Target: DUF427 domain-containing protein from Rhodospirillales, possibly one domain of a longer protein: MTDESHRAEISMAGEPYVAKVAGVTVARSDRAMVLEEVYGEKSYPPVIYFPREDVAAESLQPTDHHSHCPIKGDASYFTVKADGEALENAAWTYPQPLPQAAAVKGYVAFYPDKVIVERA

Starting nanobody, numbered like the target sequentially along the chain shown: EVQLLESGGGLVQPGGSLRLSCAASGRGFSLYNMAWFRQAPGKERELVSEIYWNGRTNYADSVKGRFTISRDNSKNTLYLQMNSLKPEDTAVYYCNADRLSLPEPENYWGQGTLVTVSS

All structures and binding outcomes here are computed predictions; none has been measured.

## Candidate 1

The substitutions are L31->N + L100->F. In the starting design, L31 in CDR1 rests against target P112, and L100 in CDR3 packs against target Y39 and Y44. Predicted binding is weaker than the starting design's, which remains the incumbent. N31 makes only slight contact with P45, P112 and D113, while F100 keeps both tyrosines. The contacts do not show which substitution is responsible.

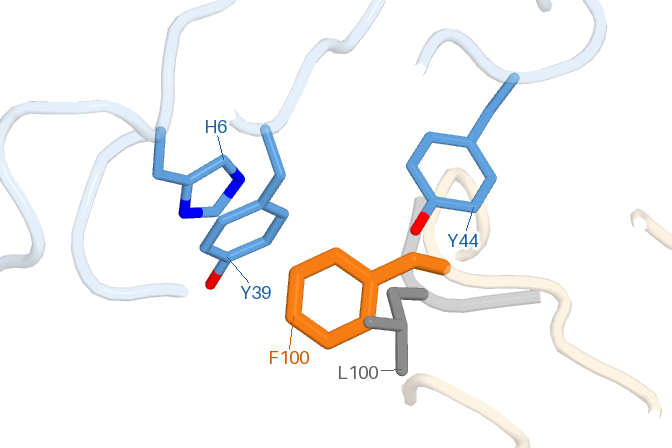
L100->F, with the old side chain in gray, the new one in orange and target residues H6, Y39 and Y44 in blue. Only one of the repeated predictions is pictured each time, with dashes for its possible hydrogen bonds; the text goes by what most predictions agree on, which may be fewer bonds.

## Candidate 2

Two neighbors in CDR3 change: L100->I + S101->N. L100 packs against target Y39 and Y44; S101 sits against E37 and Y44, and its backbone hydrogen-bonds to K72. Predicted affinity increases, and both substitutions are carried forward. I100 and N101 keep all of those contacts. Elsewhere, the backbone of binder E104 gains a hydrogen bond to Y111 but E104 loses packing on H65 and S67. This mixed exchange does not clearly explain the gain.

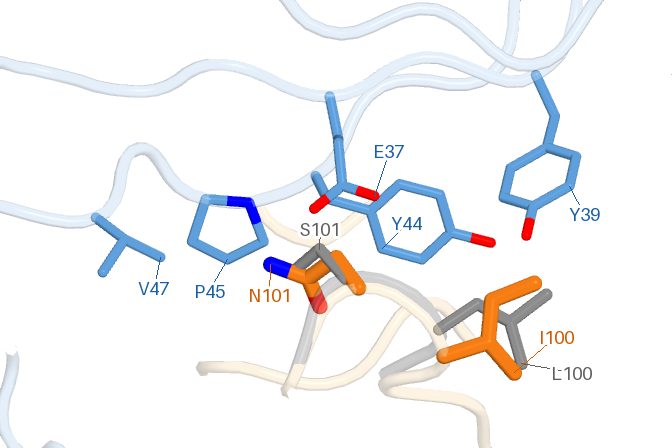
L100->I and S101->N beside target residues E37, Y39, Y44, P45 and V47.

## Candidate 3

This candidate carries N33->D + Y52->R. N33, in CDR1, hydrogen-bonds through its side chain to the backbone of target S43 and packs against Y44. Y52, in CDR2, lies against K42. The pair is predicted to destabilize the complex by a large margin, so the incumbent stands. D33 loses the bond to S43 and nearly all contact with Y44. R52 still reaches K42 and bonds to the S43 backbone, but binder D98 loses its salt bridge to K42. A likely factor is the added positive charge beside a lysine, though the two changes cannot be separated.

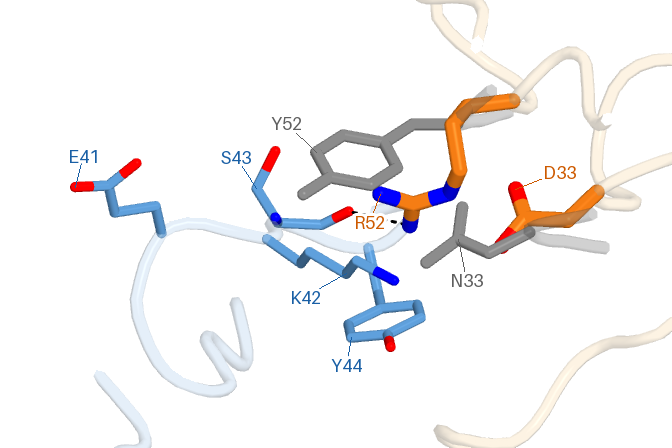
N33->D and Y52->R near target residues E41, K42, S43 and Y44.

## Candidate 4

L31->N returns, now as L31->N + Y52->L. L31 touches target P112 and Y52 packs against K42. By the score this candidate is superior, and it becomes the incumbent. N31 still contacts P112 and L52 still covers K42, while binder R56 loses a salt bridge with target E41. The listed contacts therefore do not explain the improvement. They do suggest that neither the leucine at 31 nor the aromatic ring at 52 is essential.

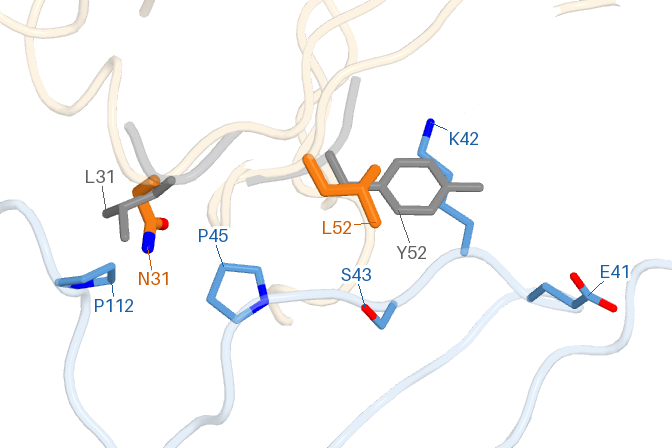
L31->N and Y52->L with target residues E41, K42, S43, P45 and P112.

## Candidate 5

The substitutions are R27->I + P103->M. R27, in CDR1, has only slight contact with target D113. P103, in CDR3, packs against Y77, W92 and Y111, and its backbone hydrogen-bonds to S67. The candidate is much less likely to bind, by the model, and is not adopted. M103 keeps only W92 and loses the backbone bond; I27 touches D113 as lightly as before. New contacts from binder N101 and L102 do not compensate. The lost packing around position 103 probably contributes.

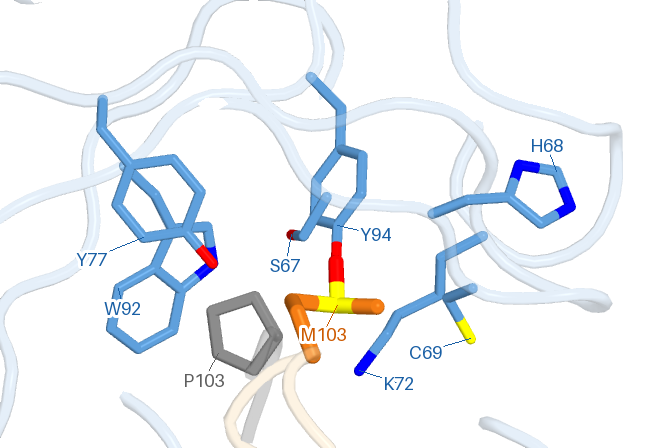
P103->M among target residues S67, H68, C69, K72, Y77, W92 and Y94.

## Candidate 6

Here two charges are reversed: E50->R + R99->E. E50 in CDR2 forms a salt bridge with target K42, and R99 in CDR3 forms one with D113. Predicted affinity decreases sharply; the incumbent is unchanged. R50 now lies against K42 with the same charge, and E99 has only light contact with Y44 and P112. Losing two opposite-charge pairs, one of them replaced by like charges, is the probable reason.

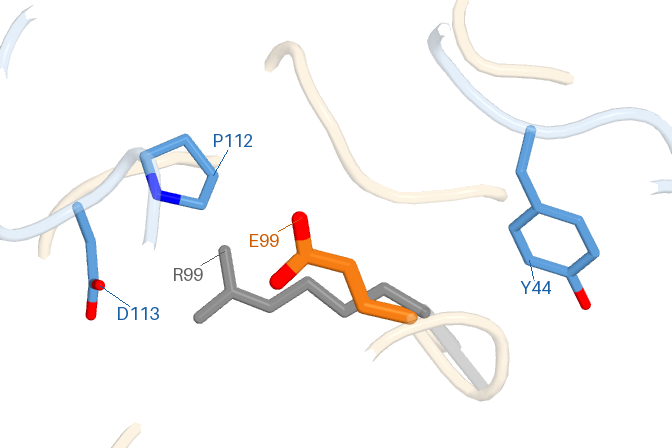
R99->E with target residues Y44, P112 and D113.

## Candidate 7

The pair is N31->L + I100->G. N31 touches target P112, while I100 packs against Y39 and Y44. This candidate is far inferior by the score, and the incumbent holds. L31 contacts P45 as well as P112, but G100 scarcely meets the two tyrosines. Glycine has no side chain to fill that space, which may outweigh the extra contact at 31.

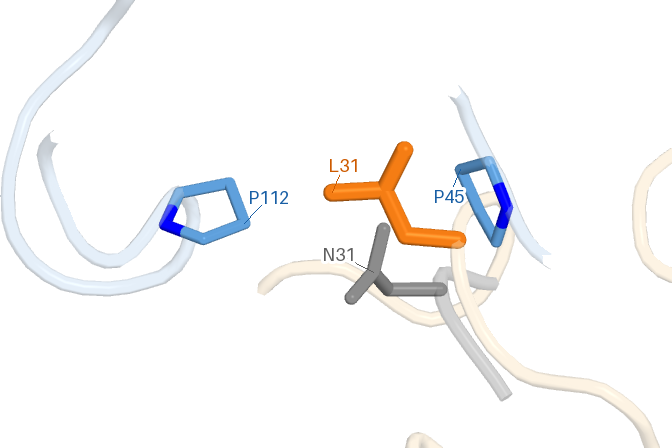
N31->L with target residues P45 and P112.

## Candidate 8

Adjacent CDR3 charges are removed by D98->N + R99->F. D98 forms a salt bridge with target K42 and also hydrogen-bonds to and packs against Y44; R99 is salt-bridged to D113. Predicted binding is much weaker, and neither substitution is kept. N98 has no lasting contact with the target. F99 finds P45, V47 and P112, but binder N33 loses K42, S43 and Y44. The loss of both charged pairs is a plausible cause.

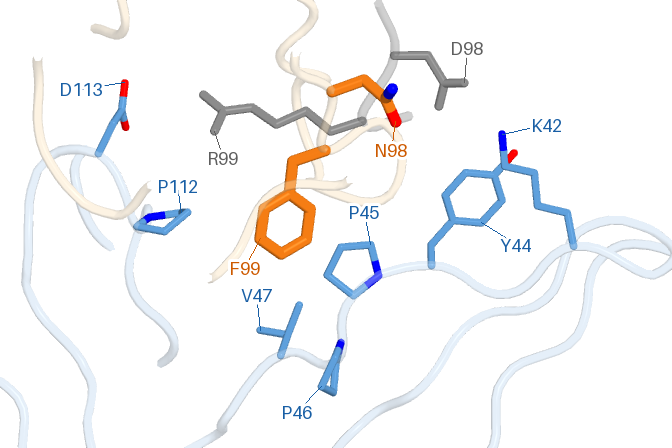
D98->N and R99->F around target residues K42, Y44, P45, P46, V47, P112 and D113.

## Candidate 9

D98->E + L102->V are both conservative CDR3 changes. D98 holds target K42 by a salt bridge and bonds to Y44; L102 packs against Y111. The model predicts a more stable complex, so this candidate becomes the incumbent. E98 preserves every contact of D98, and V102 stays on Y111. Binder I100 also gains H6, while N101 trades contacts with E37 and K72 for packing on V47 and a side-chain bond to the P45 backbone. Keeping the negative charge fits the result, but the gain cannot be assigned to either substitution.

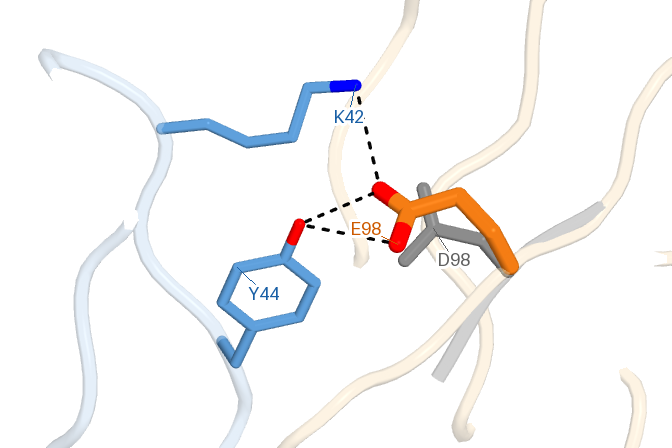
D98->E facing target residues K42 and Y44.

## Candidate 10

The substitutions are E98->N + P103->L. E98 pairs with target K42 and contacts Y44, whereas P103 packs among A75, Y77, W92 and Y111. Predicted affinity falls by a large margin, and the incumbent remains. The model gives no trustworthy placement for the complex, so the new contacts cannot be read. Loss of the charge at 98 may matter, but P103->L is an equally open explanation.

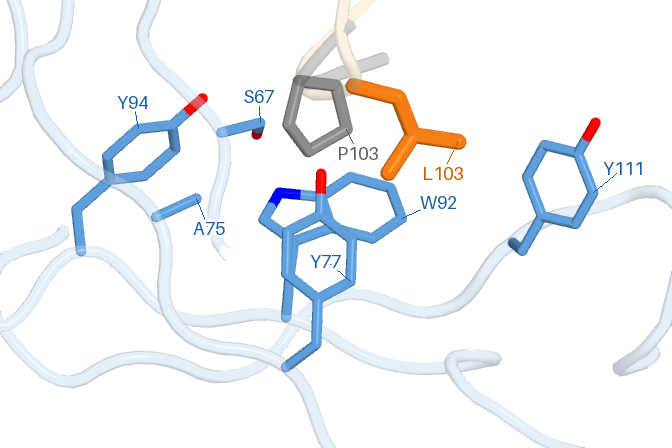
P103->L with target residues S67, A75, Y77, W92, Y94 and Y111.

## Candidate 11

This candidate combines R56->L + V102->T. R56, in CDR2, hydrogen-bonds through its side chain to the backbone of target E41; V102 packs against Y111. It is much less likely to bind, by the model, and is set aside. L56 has no lasting target contact, although T102 stays on Y111. Binder N33 also loses S43 and Y44, and R99 now lies near the like-charged K114. The lost polar contact at 56 may contribute.

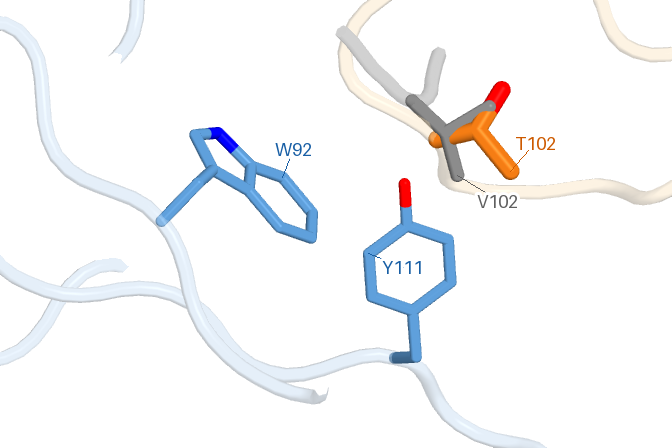
V102->T near target residues W92 and Y111.

## Candidate 12

G28->N + R99->E places one change in CDR1 and one in CDR3. G28 lightly touches target D113, the residue to which R99 is salt-bridged. The complex is predicted to be strongly destabilized, leaving the incumbent in place. N28 gains a side-chain bond to the P112 backbone, but E99 now sits near D113 with the same charge. That repulsion is a likely contributor. Binder N33 also loses S43 and Y44.

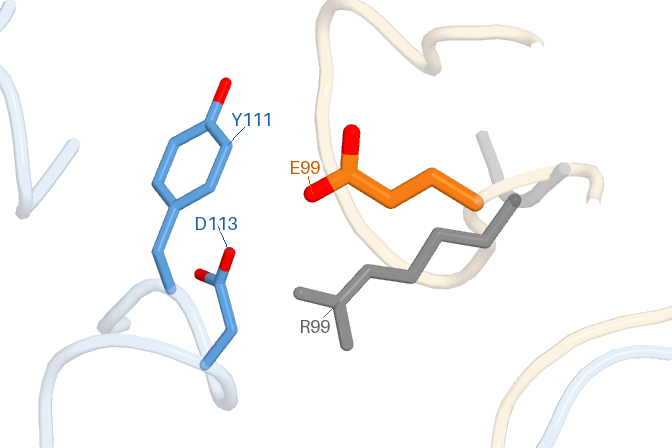
R99->E with target residues Y111 and D113, the old binder being laid onto the new pose.

## Candidate 13

The pair is R27->I + N101->L. R27 has slight contact with target D113 and K114. N101 packs against Y44 and V47, and its side chain bonds to the P45 backbone. Predicted binding is far weaker, and the incumbent persists. I27 makes no lasting contact, and L101 moves to P112, giving up all of N101's contacts. Leucine cannot replace the polar bond, a probable part of the loss.

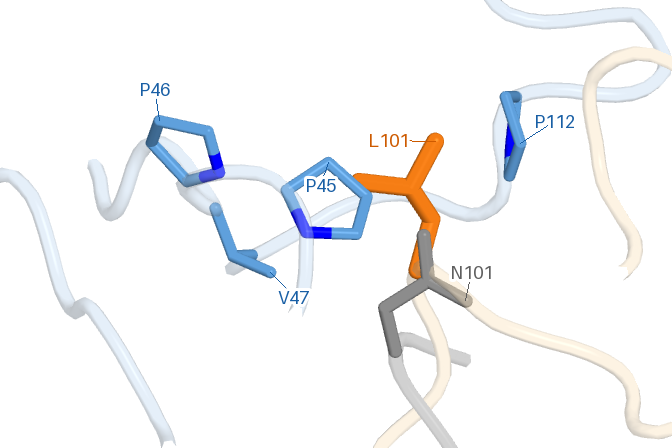
N101->L with target residues P45, P46, V47 and P112, the old binder being laid onto the new pose.

## Candidate 14

N101->L appears again, this time as R27->W + N101->L. The old contacts are as before: R27 lightly meets D113 and K114, while N101 engages Y44, P45 and V47. By the score the candidate is again far inferior and is not carried forward. W27 adds little, touching only D113 lightly. L101 packs against P45, V47 and P112 but still lacks the hydrogen bond. As with the previous pair, its loss offers a reasonable but unisolated explanation.

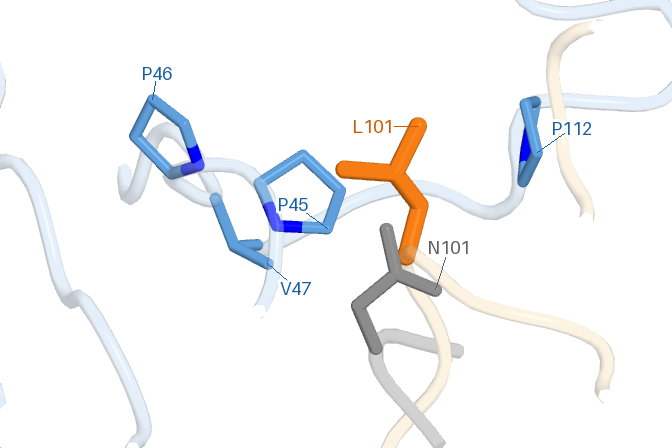
N101->L in its second pairing, with target residues P45, P46, V47 and P112 and the old binder laid onto the new pose.

## Candidate 15

N31->F + R99->A enlarges one side chain and shortens another. N31 rests on target P112; R99 forms the salt bridge to D113. Predicted affinity decreases greatly, so the incumbent stays. F31 covers both P45 and P112, yet A99 has only slight contact with Y44. Alanine carries no charge to pair with D113, which probably costs more than F31 adds.

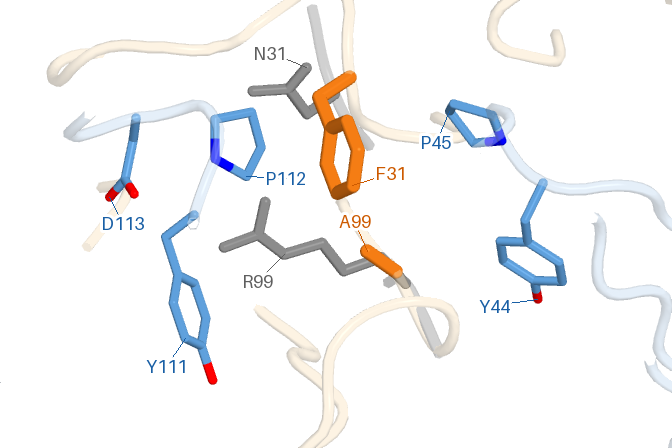
N31->F and R99->A with target residues Y44, P45, Y111, P112 and D113.

## Candidate 16

The substitutions are I100->T + N101->F. I100 packs against target H6 and Y44, beside N101 with its contacts to Y44, V47 and the P45 backbone. The model predicts much poorer binding, and the incumbent is retained. T100 keeps Y44 but loses H6; F101 shifts to Y111 and P112. A smaller, more polar residue at 100 and the lost hydrogen bond at 101 could both contribute.

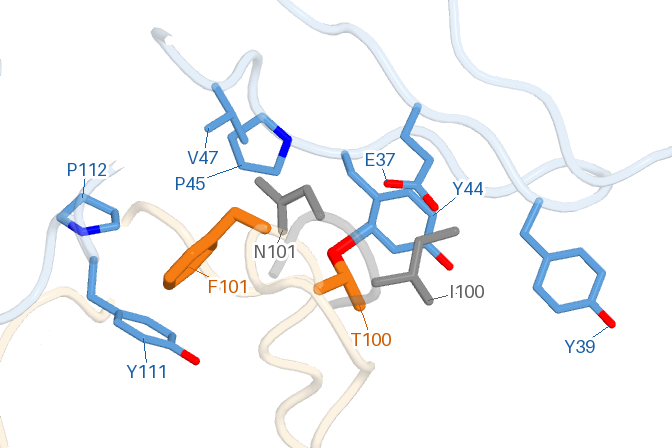
I100->T and N101->F among target residues E37, Y39, Y44, P45, V47, Y111 and P112.

## Candidate 17

E98->D + R99->Y restores the shorter acid at 98 and places an aromatic residue at 99. E98 is paired with target K42 and contacts Y44; R99 is paired with D113. This candidate is far less likely to bind, by the model, and the incumbent is kept. D98 reproduces all of E98's contacts, whereas Y99 packs against P112 without the salt bridge. The lost charge pair at 99 is the more likely cause.

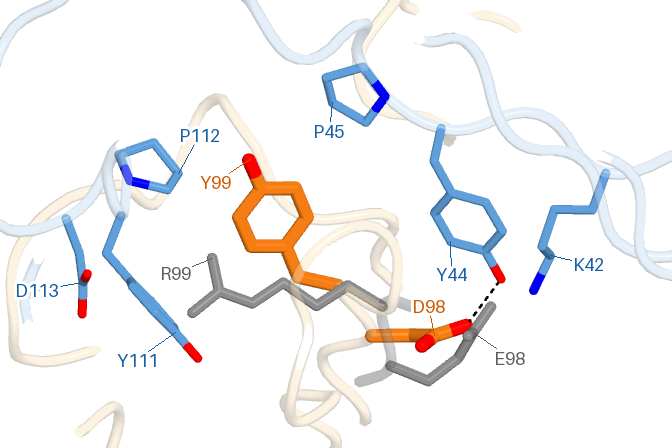
E98->D and R99->Y with target residues K42, Y44, P45, Y111, P112 and D113.

## Candidate 18

Both glutamates in E98->D + E106->D are shortened. E98 engages target K42 and Y44, while E106, also in CDR3, only grazes Y111. Predicted binding is weaker, though not drastically, and the incumbent stands. D98 keeps its contacts; D106 loses its slight one. Binder N33 and N101 even gain packing on K42 and P45, so the contacts do not account for the decline.

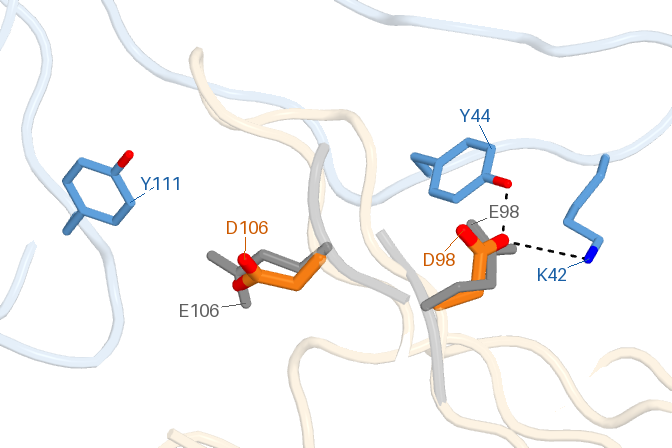
E98->D and E106->D near target residues K42, Y44 and Y111.

## Candidate 19

The pair is E50->L + I100->L. E50 is salt-bridged to target K42, and I100 packs against H6 and Y44. Predicted affinity is essentially unchanged, so the incumbent is not replaced. L50 packs against K42 without a charge pair, L100 adds Y39 to its previous contacts, and binder E98 gains packing on K42. These contacts may offset the lost salt bridge.

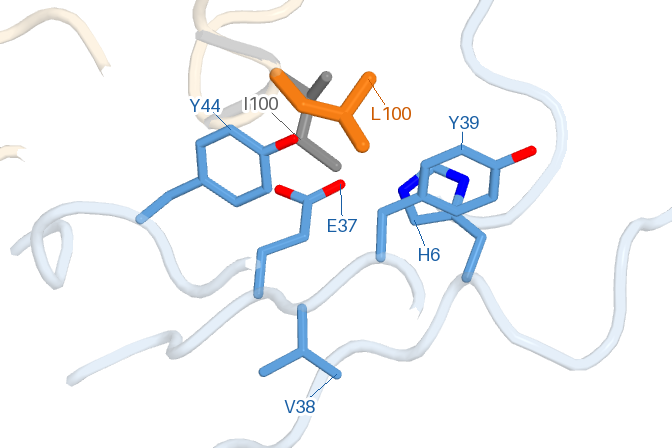
I100->L with target residues H6, E37, V38, Y39 and Y44.

## Final design

The best design is the incumbent set by candidate 9. It carries L31->N, Y52->L, D98->E, L100->I, S101->N and L102->V, and its predicted binding is far stronger than the starting design's.

Final nanobody: EVQLLESGGGLVQPGGSLRLSCAASGRGFSNYNMAWFRQAPGKERELVSEILWNGRTNYADSVKGRFTISRDNSKNTLYLQMNSLKPEDTAVYYCNAERINVPEPENYWGQGTLVTVSS

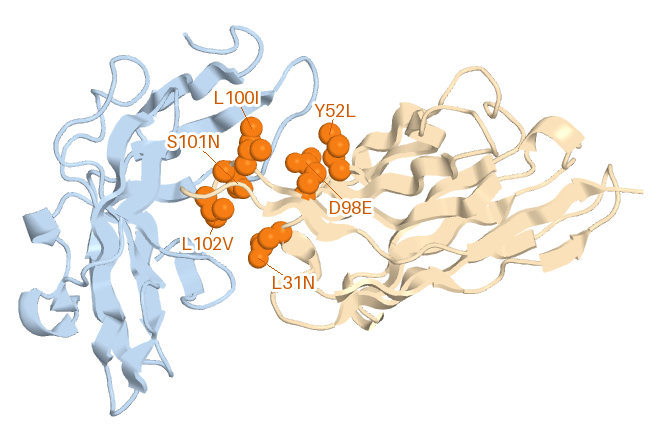
The whole final complex, with the target in pale blue, the binder in pale orange and the side chains that differ from the start as orange spheres.

## What this target wants from a binder

The predictions favor a CDR3 that combines charge pairing with close packing. Position 99 gives the most consistent signal: arginine pairs with target D113, and glutamate, phenylalanine, alanine and tyrosine all accompany large losses, though always beside another substitution. Position 98 favors an acid facing K42 and Y44. Both aspartate and glutamate make these contacts, while asparagine appears only in much weaker candidates.

Position 100 favors a branched aliphatic side chain, isoleucine or leucine, against Y44 and its neighbors; glycine and threonine accompany large losses. At 101, asparagine is favored over leucine or phenylalanine, plausibly for its polar contact with P45. Proline at 103 suits the pocket around Y77, W92 and Y111, and neither methionine nor leucine is supported there. Valine at 102 is compatible with Y111.

In CDR2, leucine at 52 suits K42. Position 50 tolerates glutamate or leucine in the contexts tried, but arginine, which brings like charge to K42, is best avoided. In CDR1, asparagine at 31 is sufficient, and larger hydrophobic residues there do not rescue losses elsewhere. Keeping N33 and R56 is the cautious choice, since their replacements appear only in much weaker pairs. Because every candidate changes two positions, these remain preferences of the model, not isolated effects.